Mutating a helical minibinder against an acylphosphatase

The surface covered by the binder lay on an acylphosphatase from Oceanospirillales. It comprised a loop bearing a tryptophan, the helix that follows it, a nearby proline-containing loop and the strand at the end of the chain. The binder was a helical miniprotein of 65 residues.

Target sequence: MSKVCRKAIVRGKVQGVWYRASTRQRAEALEVNGWAKNCADGSVEVMMCGEESAVTRLTDWLYEGPPLAVVEAIDIEELPCAHLTGFFTQ

Starting binder sequence: DEVREALATAIKKFINGEISLDELDDIFAFAINQGSEEANEIVKEVLYEGVKTEEDLKKALRKYV

Predicted structure:
Amino acid sequence: MSKVCRKAIVRGKVQGVWYRASTRQRAEALEVNGWAKNCADGSVEVMMCGEESAVTRLTDWLYEGPPLAVVEAIDIEELPCAHLTGFFTQ
Amino acid sequence: DEVREALATAIKKFINGEISLDELDDIFAFAINQGSEEANEIVKEVLYEGVKTEEDLKKALRKYV
């Protein structure tokens, strides 16, 4: 299976609810690399690089988020595959 | 270690209303980036134990202080 890279901009009540930390835990369990970053506009940017099925599973979870999050919209961009190692919170 | 003590202190402050959940979230994000297994395990245990409100979160976090 080829690796894919995907960027998601997650909007809603998604900062200050452990969204970044929860995303990292899911990513590590799925062996997806990238980052989760709090953006100045209140969104969370999630970069996901990994096996296609794993990235799809993580993307599906992003619509749910941790219990305190309220996800209102996600903007998704498919990207050329990048060689990333690890998953970080920013 | 210093990161472990910082986590316990931040949790106490959050429970006591001295810092916001936003501030706790940033502290945990920093600790996780520094490789703190303890911060990672706390998030893992707390978020999957039926937390639905900020008060539930405070209750779940009391065991780490």

All structures and effects on binding described here were computed, not measured.

In the starting model, the target's Trp18 lay against the binder's Leu24 and Phe28 from helix 2, Val43, Val46 and Leu47 from helix 3, and Leu57 from helix 4. Polar contacts bordered this hydrophobic patch. The binder's Asp25 and Asp26 paired with the target's Arg20, while its Asn33 and Asn40 formed hydrogen bonds to the target's Thr89 and Gln25, respectively. Each candidate was made from the best design so far and compared with it.

1. The mutation A29D, in helix 2, left predicted binding about the same. Ala29 had made a hydrogen bond to the target's Thr89 through its backbone. Asp29 also bonded to Thr89 and added a salt bridge to the target's Arg20. However, the binder's Leu24 and Ile32 lost touch with the target's Trp18 and Ala21, respectively, which may have offset the gain. The starting design was retained.

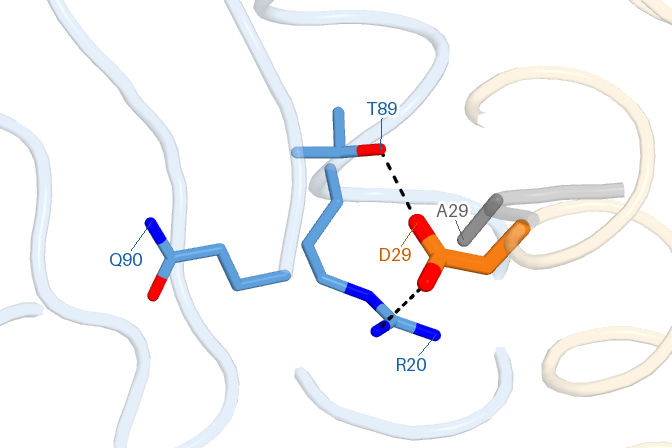
A29D near Arg20 and Thr89, with the old side chain in gray, the new one in orange and the target's residues in blue. The close-ups each come from a single predicted structure, whose polar contacts are dashed; the text counts only contacts that most of the models share.

2. The candidate with D25A, also in helix 2, was predicted to bind far more weakly. Asp25 had rested against the target's Gly16 and Trp18, hydrogen-bonding to their backbone while forming a salt bridge with Arg20. A methyl side chain can supply neither polar interaction, which probably explains why the binder could no longer be placed reliably. The mutation was discarded.

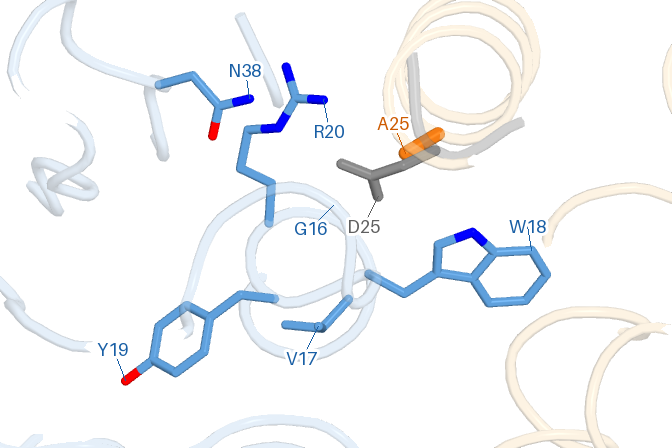
D25A beside the target's Gly16, Trp18 and Arg20.

3. With L24F in helix 2, the design was predicted to bind worse. Leu24 had touched the target's Trp18, but the mutant complex was too uncertain to show where phenylalanine would sit. Its larger, rigid ring may have crowded the hydrophobic patch. Leu24 stayed.

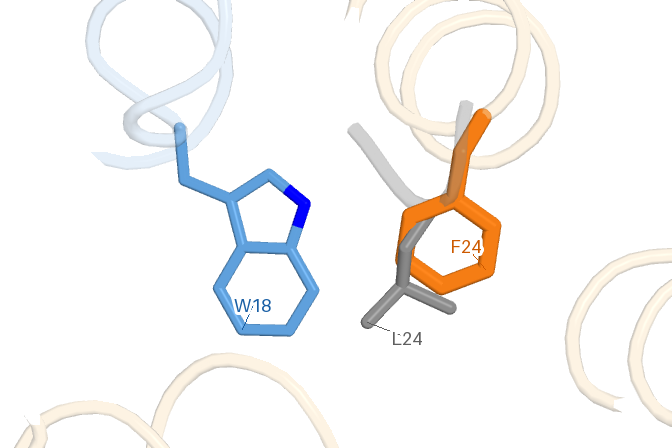
L24F next to the target's Trp18.

4. Introducing A29H was predicted to destabilize the complex. The backbone hydrogen bond from Ala29 to the target's Thr89 could not be checked, because no dependable arrangement of the mutant emerged. Since aspartate had been tolerated, a bulky ring with no negative charge may have been a poorer neighbor for the target's Arg20. The candidate was set aside.

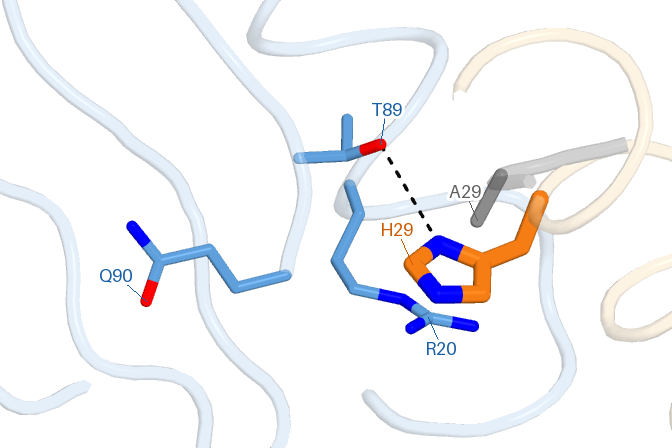
A29H with the target's Arg20, Thr89 and Gln90.

5. The D25N candidate was predicted to bind much worse, and its position on the target was uncertain. Asparagine is nearly the same shape as aspartate, but it is neutral and replaces an acceptor oxygen with a donor group. Together with D25A, this suggested that the target's loop backbone and Arg20 called for the carboxylate itself. Asp25 was kept.

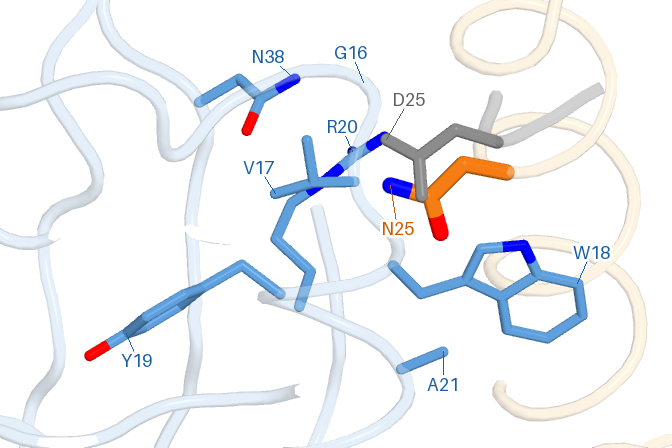
D25N among the target's Gly16, Trp18, Arg20 and Asn38.

6. The mutation A29V made little difference to predicted binding. In place of alanine's backbone hydrogen bond, valine lay against the target's Arg20 and Thr89. Elsewhere, the binder gained contacts with the target's Arg24 and Ser22, but lost some packing against Trp18 and Ala21, as well as the bond from its Asp25 to the Trp18 backbone. These shifts apparently balanced, and the starting design remained the best so far.

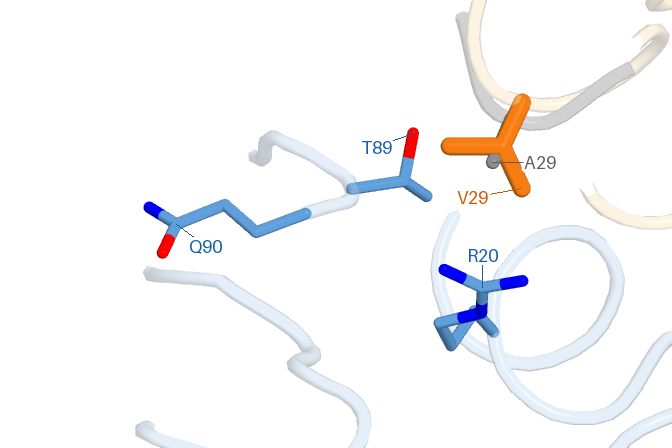
A29V alongside the target's Arg20 and Thr89.

7. With L47N in helix 3, the design was predicted to bind more tightly. Leu47 had touched the target's Trp18 and Pro67. Asn47 kept the proline contact and formed a hydrogen bond with the target's Ser22, although neither it nor the binder's Leu24 now reached Trp18. A polar partner for the serine seemed to be worth more than the lost hydrophobic contact. This candidate became the best design so far.

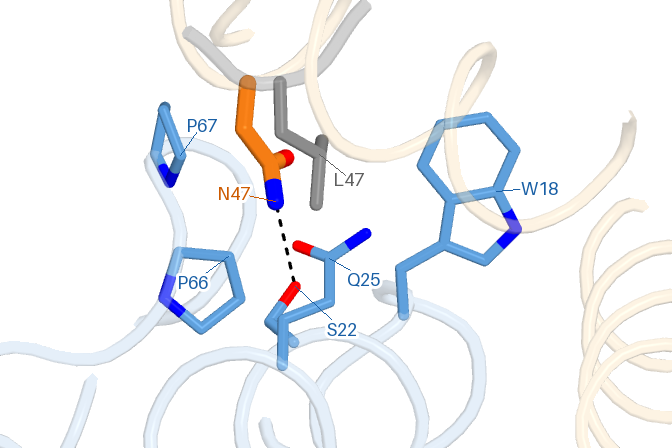
L47N near the target's Trp18, Ser22 and Pro67.

8. The mutation D25A, now combined with Asn47, was predicted to destabilize the complex greatly. It again removed the carboxylate that engaged the target's Gly16, Trp18 and Arg20, and no trustworthy binding geometry remained. Asn47 evidently could not compensate, and Asp25 was retained.

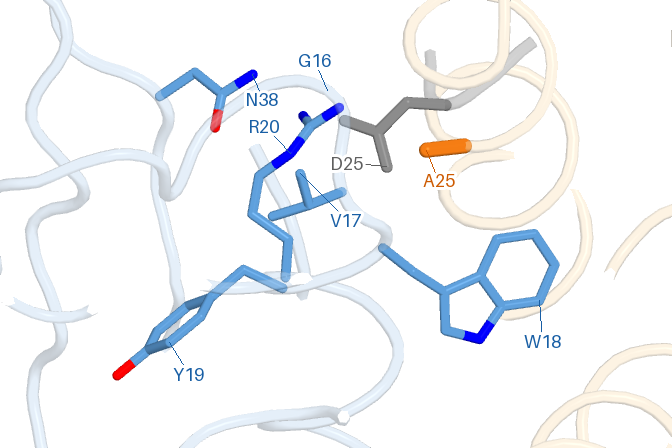
D25A in the Asn47 design, with the target's Gly16, Trp18 and Arg20.

9. The candidate with K52V, in the loop after helix 3, was predicted to bind far worse and was dropped. Both lysine and valine touched the target's Pro67, so the contacts did not explain the result. Loss of the positive charge or a change in the loop's preferred shape may have contributed.

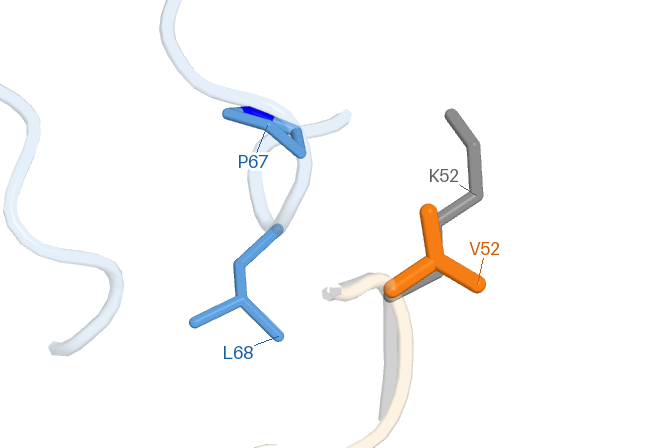
K52V beside the target's Pro67 and Leu68.

10. Placing V43F in helix 3 gave a candidate predicted to bind much more weakly. Val43 had nestled among the target's Trp18, Ala21 and Gln25, where the loop meets the helix. The mutant could not be positioned with confidence, plausibly because a space suited to valine had no room for an aromatic ring. Val43 stayed.

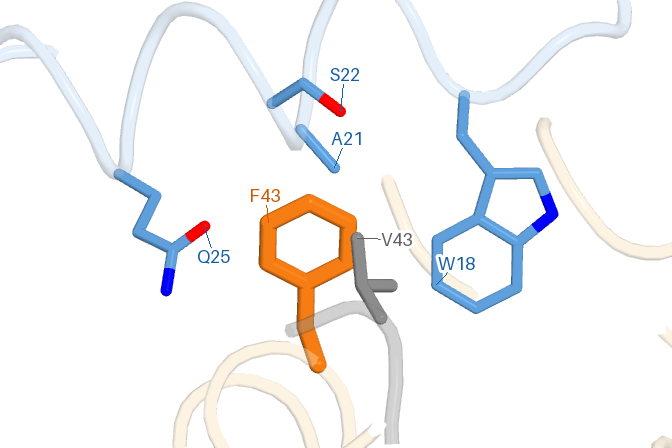
V43F among the target's Trp18, Ala21 and Gln25.

11. The mutation N47F was predicted to destabilize the complex severely. Phenylalanine touched the target's Ser22, Pro66 and Pro67, but gave up asparagine's hydrogen bond to Ser22. On helix 2, Ile32 lost a backbone hydrogen bond to the target's Arg24, and Asn33 lost contacts with the target's Phe88 and Thr89 backbone. The ring may therefore have shifted the binder enough to disturb a distant part of the interface. Asn47 was kept.

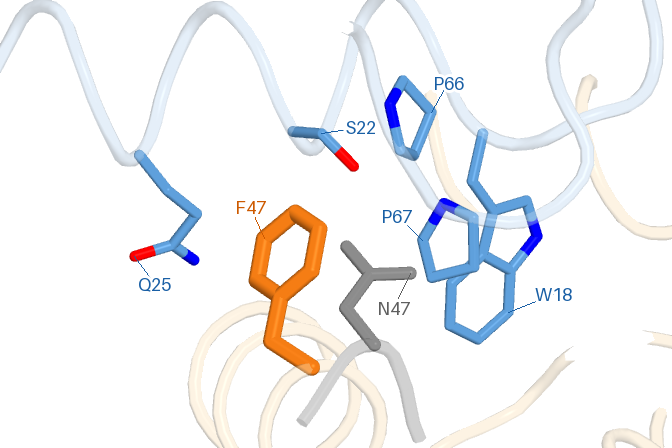
N47F with the target's Ser22, Pro66 and Pro67.

12. The candidate with L21M, in helix 2, was predicted to bind better. Leu21 had only grazed the target's Gly16 in the preceding design, whereas Met21 settled against both Gly16 and Trp18. Its longer, unbranched side chain probably followed the loop's surface more easily. Met21 joined Asn47 in the best design so far.

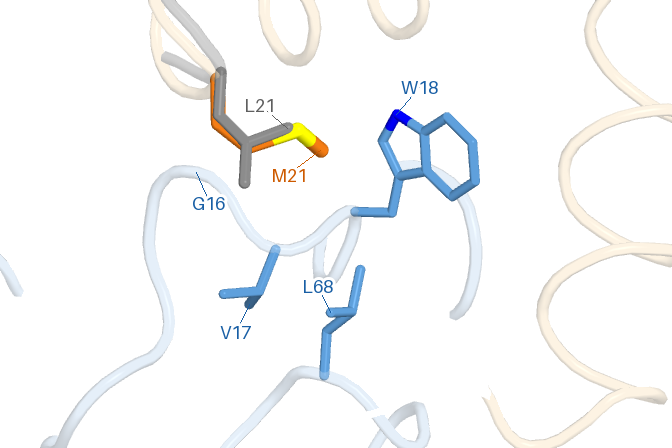
L21M near the target's Gly16, Trp18 and Leu68.

13. With N40D in helix 3, predicted binding was essentially unchanged. Aspartate lay against the target's Gln25 and hydrogen-bonded to it through backbone and side chain, as asparagine had. Either residue can accept a hydrogen bond from a neutral glutamine, so the added charge seemed to offer little. The mutation was not carried forward.

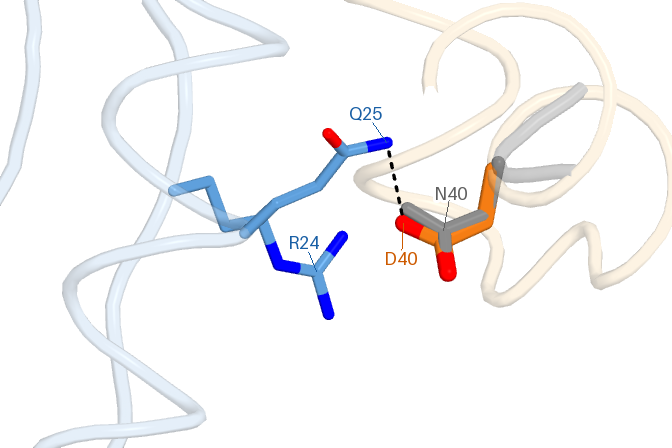
N40D next to the target's Arg24 and Gln25.

14. The mutation D25A, made alongside Met21 and Asn47, gave a candidate predicted to bind far more weakly. Once more, the binder had no well-defined placement. The extra packing offered by Met21 apparently could not replace the polar bonds from Asp25 to the target's loop and Arg20, and the candidate was rejected.

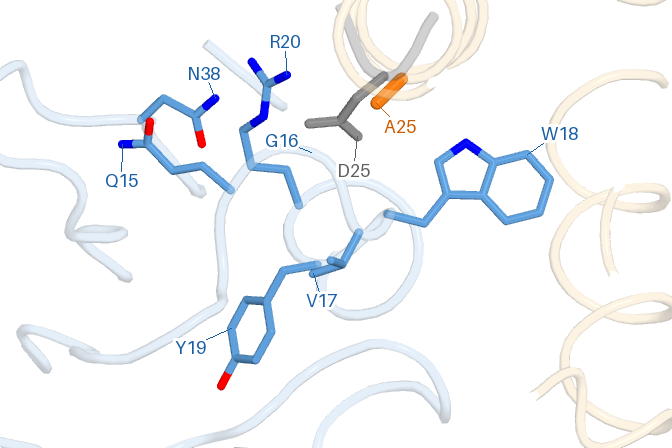
D25A in the Met21 and Asn47 design, with the target's Gly16, Trp18 and Arg20.

15. The K52E candidate was predicted to bind much worse. Glutamate preserved the contact with the target's Pro67, so the contacts again offered no explanation. Valine and glutamate both lack lysine's positive charge and long reach, either of which might have mattered in this binder loop. Lys52 remained.

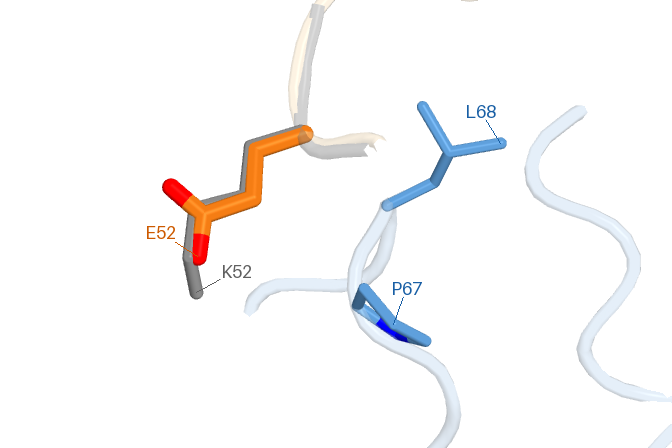
K52E alongside the target's Pro67 and Leu68.

16. Introducing L57A in helix 4 had little effect on the predicted stability of the complex. Leu57 had touched the target's Trp18, while alanine made no persistent contact. The binder's Leu61 now met Trp18 instead, which may have made up the loss. The best design so far kept Leu57.

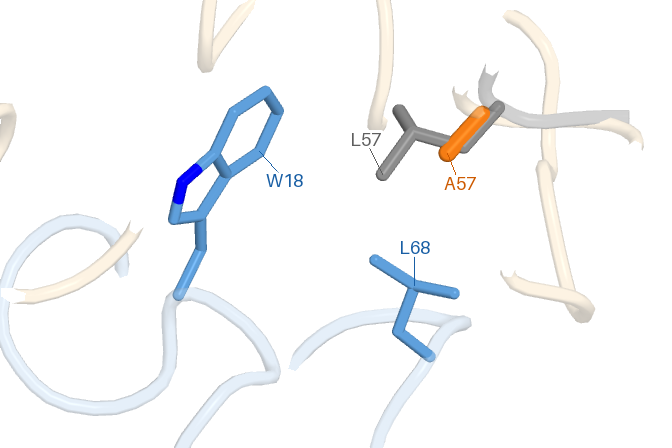
L57A near the target's Trp18 and Leu68.

17. The mutation A29D, this time added to Met21 and Asn47, was predicted to stabilize the complex. As before, aspartate bonded to the target's Thr89 and added a salt bridge to Arg20. Now, however, the binder's Asn33 also gained hydrogen bonds to the target's Arg24 and Thr89, and its Leu57 reached the target's Leu68. Met21 drew away from the target's Gly16 and Trp18, and Ile32 from the target's Ala21. The wider polar network may explain why a previously neutral mutation helped here. Asp29 was carried forward.

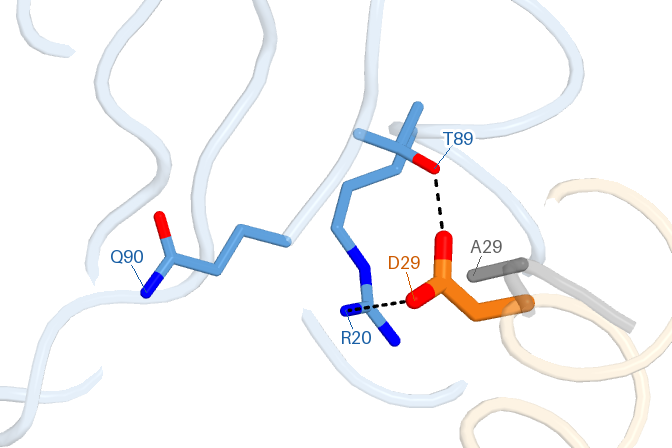
A29D in the Met21 and Asn47 design, with the target's Arg20 and Thr89.

18. With I32A in helix 2, the design was predicted to bind more weakly. Ile32 had leaned on the target's Arg24, which alanine scarcely reached, and the hydrogen bond from the binder's Asn33 to that arginine disappeared. Isoleucine may have held the flexible arginine in position for its polar partner. The mutation was discarded.

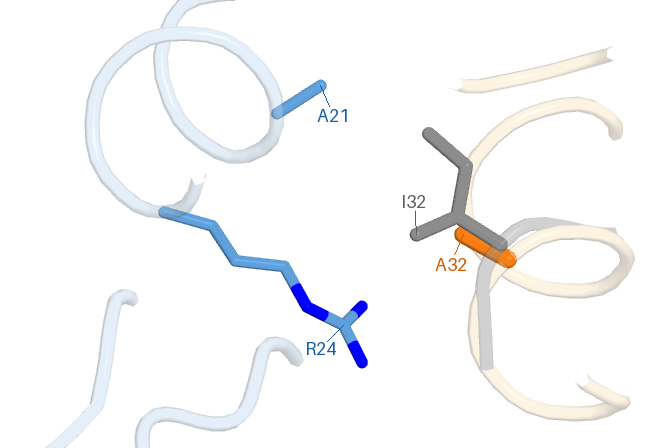
I32A beside the target's Ala21 and Arg24.

The best design overall was candidate 17, which carried L21M, A29D and L47N and was predicted to bind far better than the starting design.

Final binder sequence: DEVREALATAIKKFINGEISMDELDDIFDFAINQGSEEANEIVKEVNYEGVKTEEDLKKALRKYV

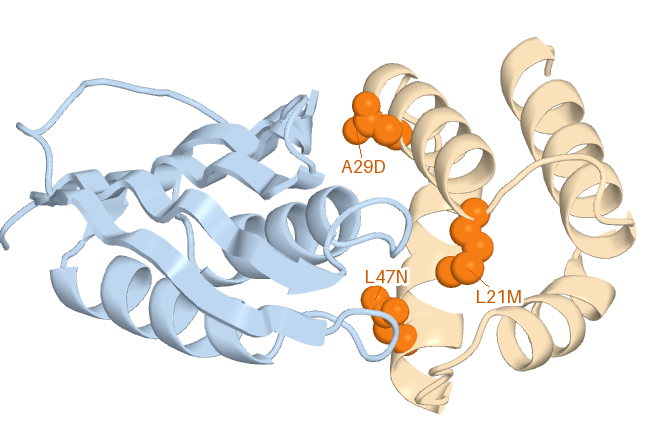
The whole final complex, with the target in pale blue, the binder in pale orange and the side chains changed by L21M, A29D and L47N as orange spheres.

For this target, the predictions favored above all an aspartate at binder position 25, where it could engage both the backbone of the Trp18 loop and Arg20. Asp26 and Asp29 extended the acidic patch around that arginine, although Asp29 helped only once Met21 and Asn47 were present. Nearby, the target's Arg24 and Thr89 were best served by a sizable hydrophobic residue at position 32 and the hydrogen bonds of Asn33. Either asparagine or aspartate at position 40 suited the target's Gln25.

Around the target's Trp18, the favored design kept a hydrophobic lining of Phe28, Val43, Val46 and Leu57, of which Leu57 could be shortened at little predicted cost. At the edges, the predictions preferred a flexible methionine at position 21, which finally lay against the target's Leu68, a small polar asparagine at 47 facing the target's Ser22, and lysine at 52. They argued against removing the charge at 25, trimming 32 to alanine, putting valine or glutamate at 52, and introducing aromatic rings at 24, 29, 43 or 47.